Q: The target is the N-terminal MTTase domain of RimO, the ribosomal protein uS12 methylthiotransferase of Cytophaga hutchinsonii.

Target sequence: TKVNIVTLGCSKNLVDSENLLTQLRGNGIEAEHESKNDNSNVVVINTCGFIDNAKQESIDTILRYIDAKENGLIDKIYVSGCLSQRYKDDMEREMPQVDAFFGSNELPAILKKFRA

Starting nanobody: EVQLVESGGGVVQPGGSLRLSCAASGFTFSTRSMYWYRQAAGIERELIASITRTGSTDYVDSVKGRFTISRDNSENTMYLQMNSLRAEDTGLYYCASGPINLKEPSLEDLDYWGQGTLVTVSS

Structure prediction before any mutation:
């Protein structure tokens, strides 16, 4: 299992993503933040829903990783952040390929996905 | 610059047909949900039809069976085919776009709006 964390939007999301990265590595999970040569099989997308272009960027990013999953390039997609928190039910309906949606302050729930 | 530009409105007799177009630019059309709203004089805008990025459609009861929403992602254009037009269909028709399909969108959830095209159904 190798995790890539993708951060969209504001500086708060960046801090949250770095905290997640530290927690994953502290639990022995191979992880990178914003990897350029990404061979990860799991992606965590930390989304932003605060402004219109960040909403679109977040949706576009999720859709690109959905395509990757459908082509066998990655195994799991997790989505977090305020866009996920605001529109969770609609996103679950429209994007069944995403393995789980989390809100902005649900870091422990994300980590639970990686514990045996 | 994001633009949504409606066209195809006009004056038509009851029972007639019109086809509205919404040409989009400045954003990735194929990933967004698209909506038609209409506004009669003195009334708030009402959602009449929606279409998801993958082509699933929904309609308000008053237009079901008469109106058909469609999209052509290669032309960045959404359409509304309006048949069997009635006087109550008179109004200003707007296209709008949101990042995902929302079951009950508020007007604030829709990021982009067109200027509107006028449809008048009269004898």
């Amino acid at each position: 299992t190798k995790v890539n964390i993708v951060t969209l939007g504001c500086s708060k999301n960046l801090v949250d993503s770095e905290n997640l990265l530290t927690q994953l590595r502290g639990n022995g999970i191979e992880a990178e933040h914003e990897s350029k040569n990404d061979n990860s099989n799991v992606v965590v997308i930390n989304t932003c829903g605060f402004i219109d272009n960040a909403k679109q960027e977040s949706i576009d990013t999720i859709l690109r990783y959905i395509d990757a999953k459908e082509n066998g390039l990655i195994d799991k997609i997790y989505v977090s952040g305020c866009l996920s928190q605001r529109y969770k039910d609609d996103m679950e309906r429209e994007m069944p390929q995403v393995d789980a949606f989390f809100g902005s302050n649900e870091l422990p729930a994300i980590l639970k996905k990686f514990r045996a | 610059e994001v633009q949504l530009v409606e066209s195809g409105g006009g004056v038509v007799q009851p029972g007639g047909s019109l086809r509205l177009s919404c040409a989009a630019s400045g954003f990735t059309f194929s990933t967004r949900s698209m909506y038609w709203y209409r506004q009669a004089a003195g009334i708030e805008r009402e959602l009449i039809a929606s279409i998801t990025r993958t082509g699933s459609t929904d309609y308000v009861d008053s237009v079901k069976g008469r109106f058909t929403i469609s999209r052509d992602n290669s032309e960045n254009t959404m359409y509304l085919q309006m048949n069997s037009l009635r006087a109550e269909d008179t109004g200003l028709y707007y296209c709008a776009s949101g990042p995902i399909n929302l079951k009950e969108p508020s007007l604030e959830d829709l990021d982009y709006w067109g200027q509107g095209t006028l449809v008048t159904v009269s004898s």

A: All structures and outcomes here are model predictions, not experimental measurements.

Q: Numbering each chain sequentially, what do the binder mutations T52→K and R53→M in CDR2 and D109→W in CDR3 do?

A: They are predicted to weaken binding. Originally, T52 grazes target E94, R53 rests against target L63, and D109 hydrogen-bonds to target Y87. The variant cannot be placed reliably, so the cause is unclear, and the start remains the parent sequence.

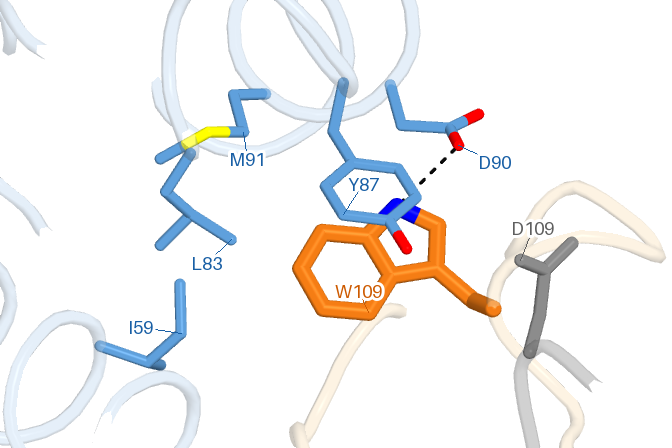
D109→W beside target I59, L83, Y87, D90 and M91, with the old side chain gray, the new one orange and target residues blue. Each close-up shows one of several predicted models, with close polar atoms joined by dashes; the text counts only contacts that most of the models share.

Q: What about I100→F and D111→K in CDR3?

A: Predicted binding is reduced. I100 nestles among target I59, Y87, D90 and M91, while D111 forms a salt bridge with target K55. Phenylalanine might crowd that patch and lysine might repel K55, but no trustworthy pose confirms either.

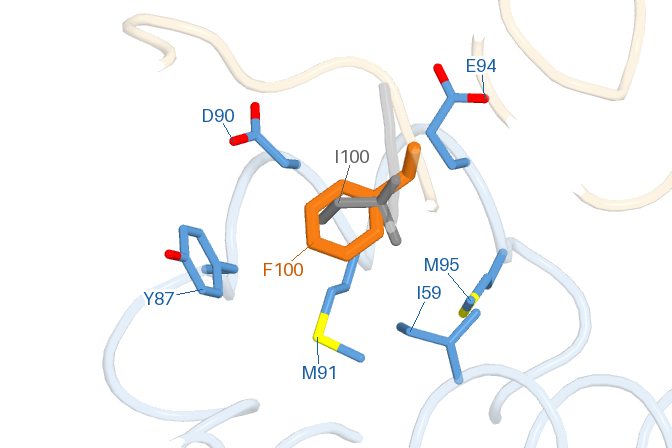
I100→F among target I59, Y87, D90, M91, E94 and M95.

Q: And D109→P with D111→I?

A: This pair underperforms in silico, with no dependable pose. Neither replacement carries the carboxylate that engages target Y87 or K55, a plausible cost, and proline may also distort the loop.

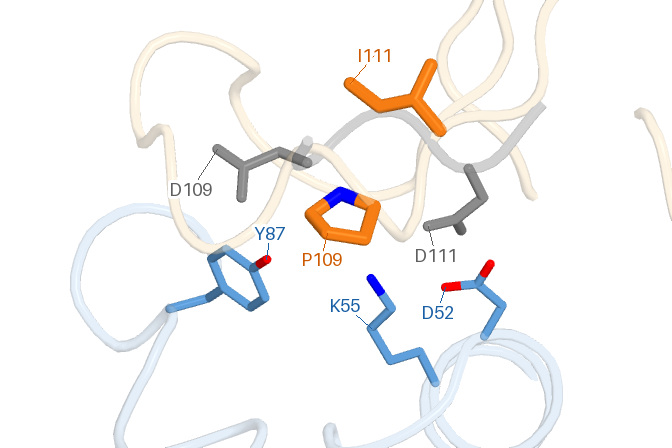
D109→P and D111→I laid onto the parent's pose, with target D52, K55 and Y87.

Q: How does P99→I in CDR3 fare alone?

A: It is predicted to strengthen binding and enters the parent sequence. Proline only brushes target Q56 and I59, whereas isoleucine packs against both and against K55. That packing, or a freer backbone, apparently outweighs the loss of binder T31's hydrogen bond to target D60 and of packing by binder R32 and D111 on target Q56 and D52, respectively.

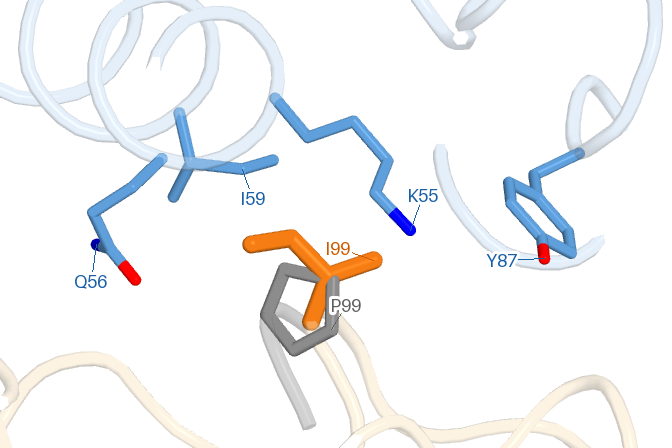
P99→I with target K55, Q56, I59 and Y87.

Q: What follows from R32→Y in CDR1 with K103→R and D109→E in CDR3?

A: The variant is inferior by the score. In the parent sequence, R32 hydrogen-bonds to target Q56, K103 has a backbone hydrogen bond to target D90, and D109 now pairs with target R86 besides bonding Y87. Glutamate keeps the charge but may reach too far, although the new contacts are uncertain.

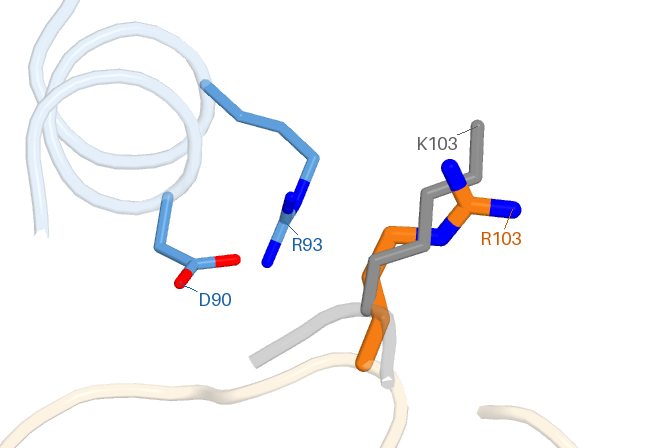
K103→R with target D90 and R93.

Q: What if R32→I accompanies L102→I in CDR3?

A: Predicted binding is reduced, and no clear pose emerges. Isoleucine's side chain cannot reproduce R32's hydrogen bond to target Q56. At 102, branching nearer the backbone might spoil leucine's fit against target Y87 and D90.

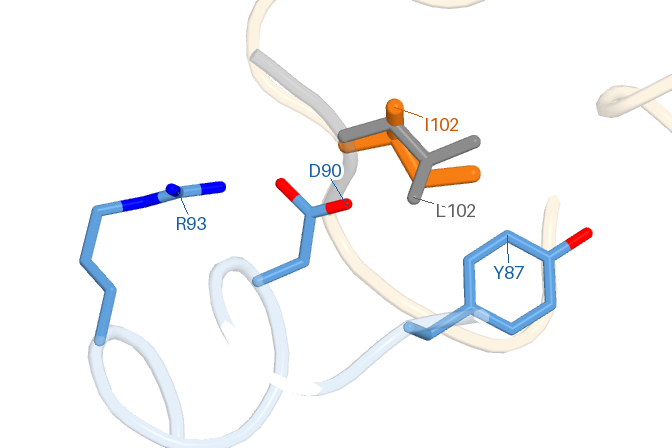
L102→I with target Y87, D90 and R93.

Q: How about T28→R in CDR1 with I99→A and N101→A in CDR3?

A: Predicted binding is essentially unchanged, so the parent sequence stays. Either residue at 28 only skims target Q56. A99 gives up isoleucine's packing, and A101 loses packing on target E94 but keeps the backbone hydrogen bond to target R93. Perhaps removing proline matters more at 99 than adding bulk, though these mutations could offset one another.

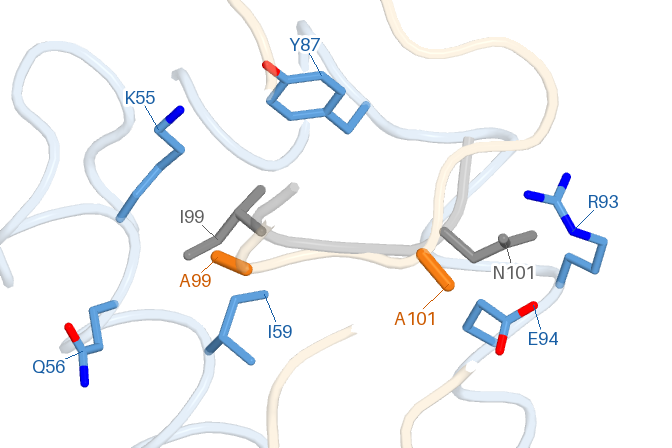
I99→A and N101→A with target K55, Q56, I59, Y87, R93 and E94.

Q: What does R53→Y do by itself?

A: It is predicted to weaken binding. Arginine's flexible chain lies against target L63, where a rigid ring may fit poorly. Tyrosine's placement is unresolved, but this trial ties the loss to position 53.

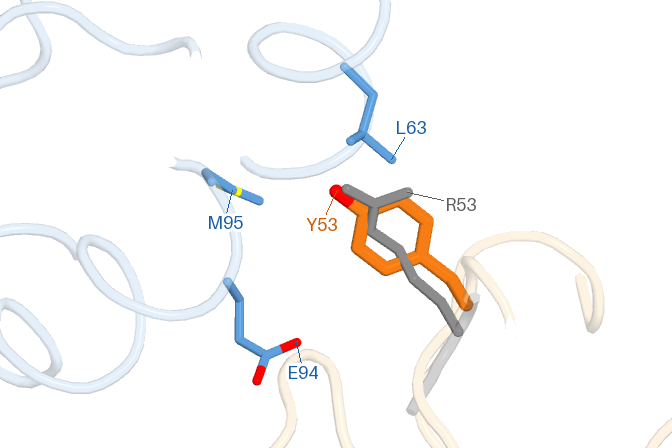
R53→Y with target L63, E94 and M95.

Q: And the trial combining T28→N, I99→Y and D109→F?

A: It underperforms in silico by a wide margin, without a credible pose. T28 has little contact to lose. Tyrosine may be too large for I99's place against target K55, Q56 and I59, and phenylalanine cannot supply D109's polar bonds to target R86 and Y87.

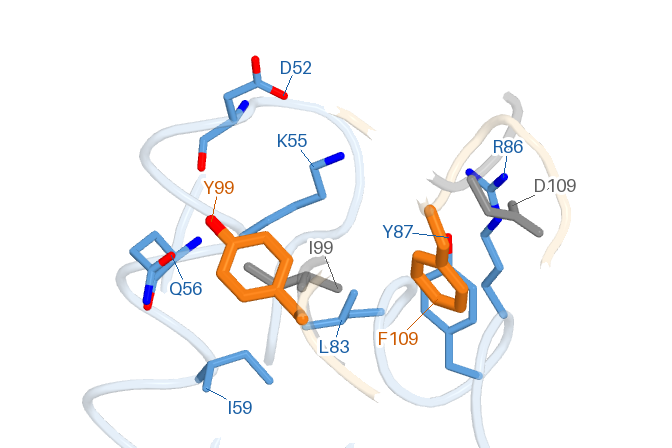
I99→Y and D109→F laid onto the parent's pose, with target D52, K55, Q56, I59, L83, R86 and Y87.

Q: What happens with S56→R in CDR2?

A: Predicted binding is about the same, and the mutation is not kept. Serine has no stable contact, while arginine forms a salt bridge with target E94 but also approaches positively charged target R93. Attraction and repulsion may cancel.

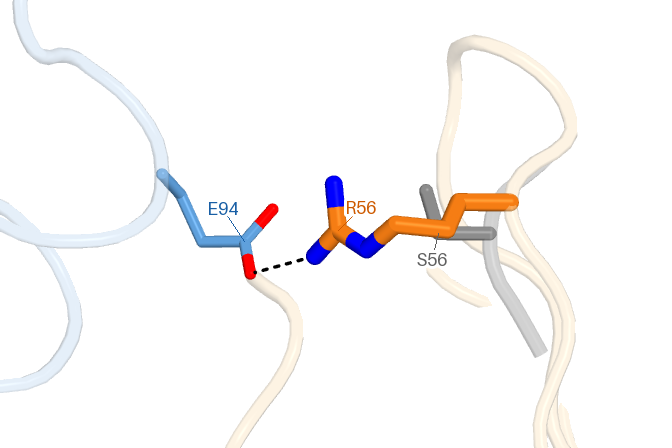
S56→R with target E94.

Q: And T52→S, in the same loop?

A: It is superior by the score and is carried forward. Both side chains scarcely reach target E94, but binder N101 gains a hydrogen bond to it. Removing a methyl group may therefore help indirectly, by letting CDR3 settle differently.

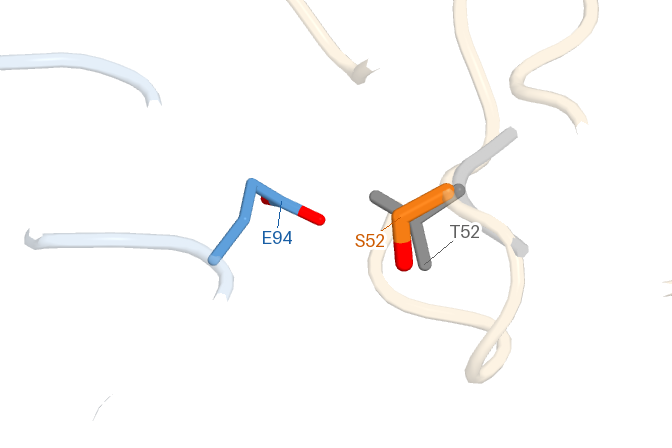
T52→S with target E94.

Q: How do I100→V and D109→N fare?

A: Predicted binding is greatly reduced, and the pose is uncertain. Valine shortens a side chain that now sits against target M91 and E94, while asparagine removes the charge paired with target R86. Either could matter, although both substitutions look conservative.

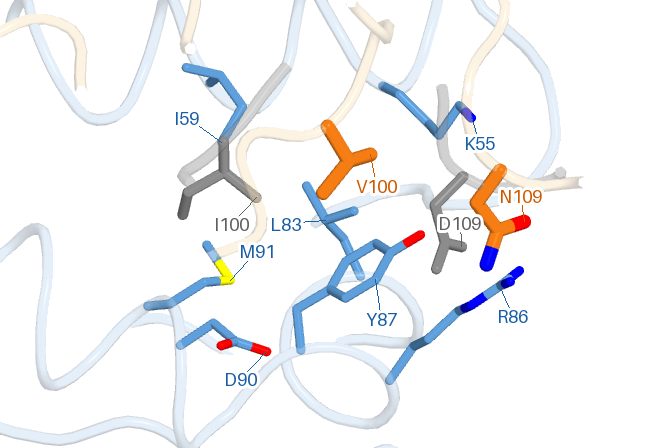
I100→V and D109→N laid onto the parent's pose, with target K55, I59, L83, R86, Y87, D90 and M91.

Q: What about S33→A in CDR1 together with S56→R?

A: The pair outperforms the parent sequence in silico, and both are kept. R56 again bridges to target E94 near R93, position 33 has no lasting contact either way, and binder N101 loses its hydrogen bond to E94. These contacts do not explain the gain. S56→R alone is neutral, but on a different parent sequence, so S33→A cannot take sole credit.

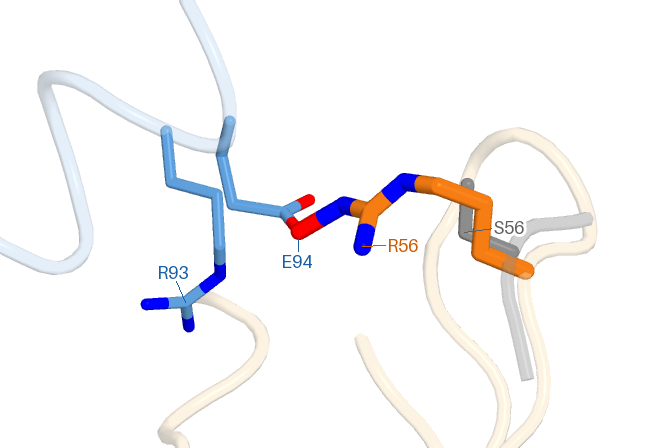
S56→R with target R93 and E94.

Q: What comes of S52→T with N101→A and L110→M in CDR3?

A: Predicted binding is improved, making this the parent sequence. T52 still only grazes target E94, A101 packs against E94 without the backbone bond to target R93, and neither residue at 110 makes steady contact. Elsewhere, binder T28 gains packing on target Q56, and binder I99 on target Q56 and Y87. A subtle repositioning may be responsible, with no single mutation isolated.

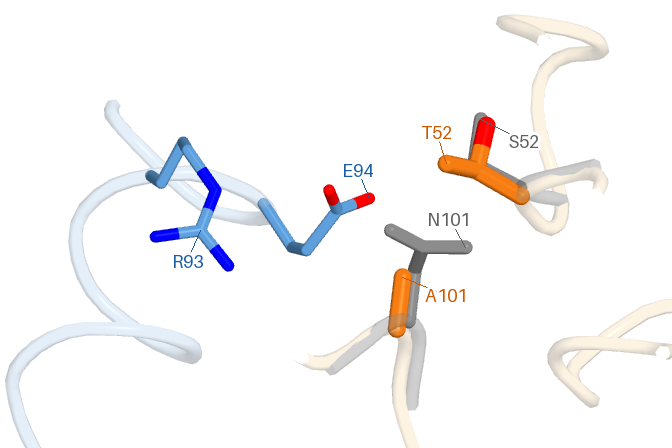
N101→A and S52→T with target R93 and E94.

Q: And S30→V in CDR1 with A101→G and L107→F in CDR3?

A: The variant is roughly level by the score and is set aside. Positions 30 and 107 make no persistent contact before or after. Glycine only brushes target D90, R93 and E94, and binder I99 loses its packing on target Q56, apparently at little net cost.

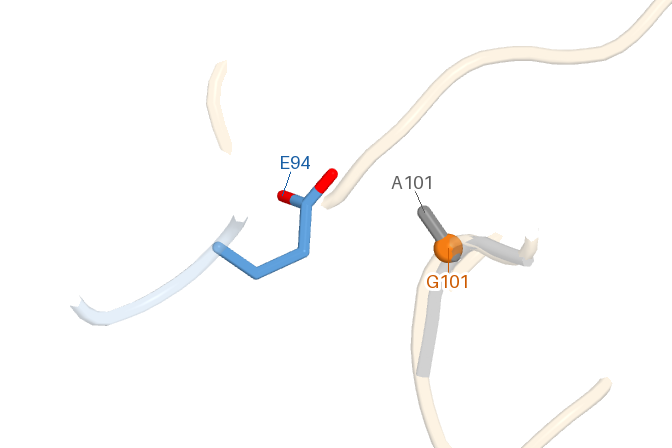
A101→G with target E94.

Q: What about T52→S with G98→S and A101→H in CDR3?

A: Together they are predicted to strengthen binding, and all are kept. Histidine retains alanine's packing on target E94, adds a hydrogen bond to it and restores the backbone bond to target R93. S52 hardly reaches E94, and position 98 still has no steady contact. A hydrogen-bond donor beside that carboxylate plausibly helps, though the serines may contribute through loop shape.

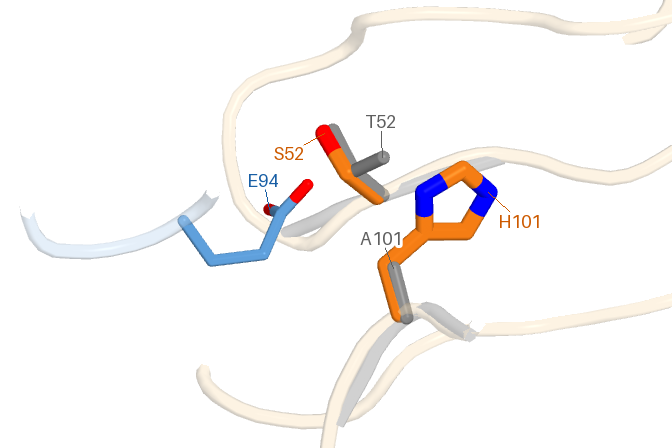
A101→H and T52→S with target E94.

Q: Which design is best overall?

A: That latest variant, which is far superior to the start by the score and has a confidently predicted interface. It carries S33→A, T52→S, S56→R, G98→S, P99→I, N101→H and L110→M.

Final sequence: EVQLVESGGGVVQPGGSLRLSCAASGFTFSTRAMYWYRQAAGIERELIASISRTGRTDYVDSVKGRFTISRDNSENTMYLQMNSLRAEDTGLYYCASSIIHLKEPSLEDMDYWGQGTLVTVSS

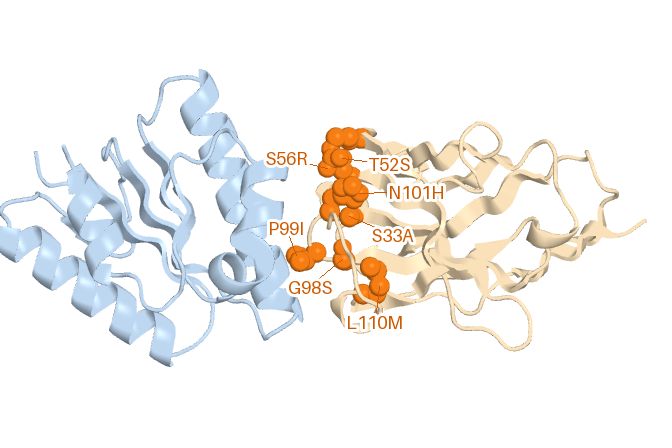
The final complex, with the target pale blue, the binder pale orange and side chains that differ from the start as orange spheres.

Q: What does this target want from a binder?

A: The predictions favor aliphatic CDR3 side chains against its helices: I99 on target K55, I59 and Y87, I100 on target Y87, M91, E94 and M95, and L102 on target Y87 and D90.

Around these, they favor matched polar groups. Binder D109 engages target R86 and Y87, D111 pairs with target K55, and H101 and R56 meet target E94, while backbone hydrogen bonds link binder positions 101 and 103 to target R93 and D90. Binder T31 and R32 bond to target Q56, R32 and Y112 engage target D52, and R53 lies against target L63.

Position 101 accepts several side chains, and an added salt bridge may bring nothing when a like charge sits nearby. The predictions disfavor proline at 99 and tyrosine at 53. They also argue against replacing D109, D111, I100 or R32, although those mutations appear only in combinations, so their individual costs remain uncertain.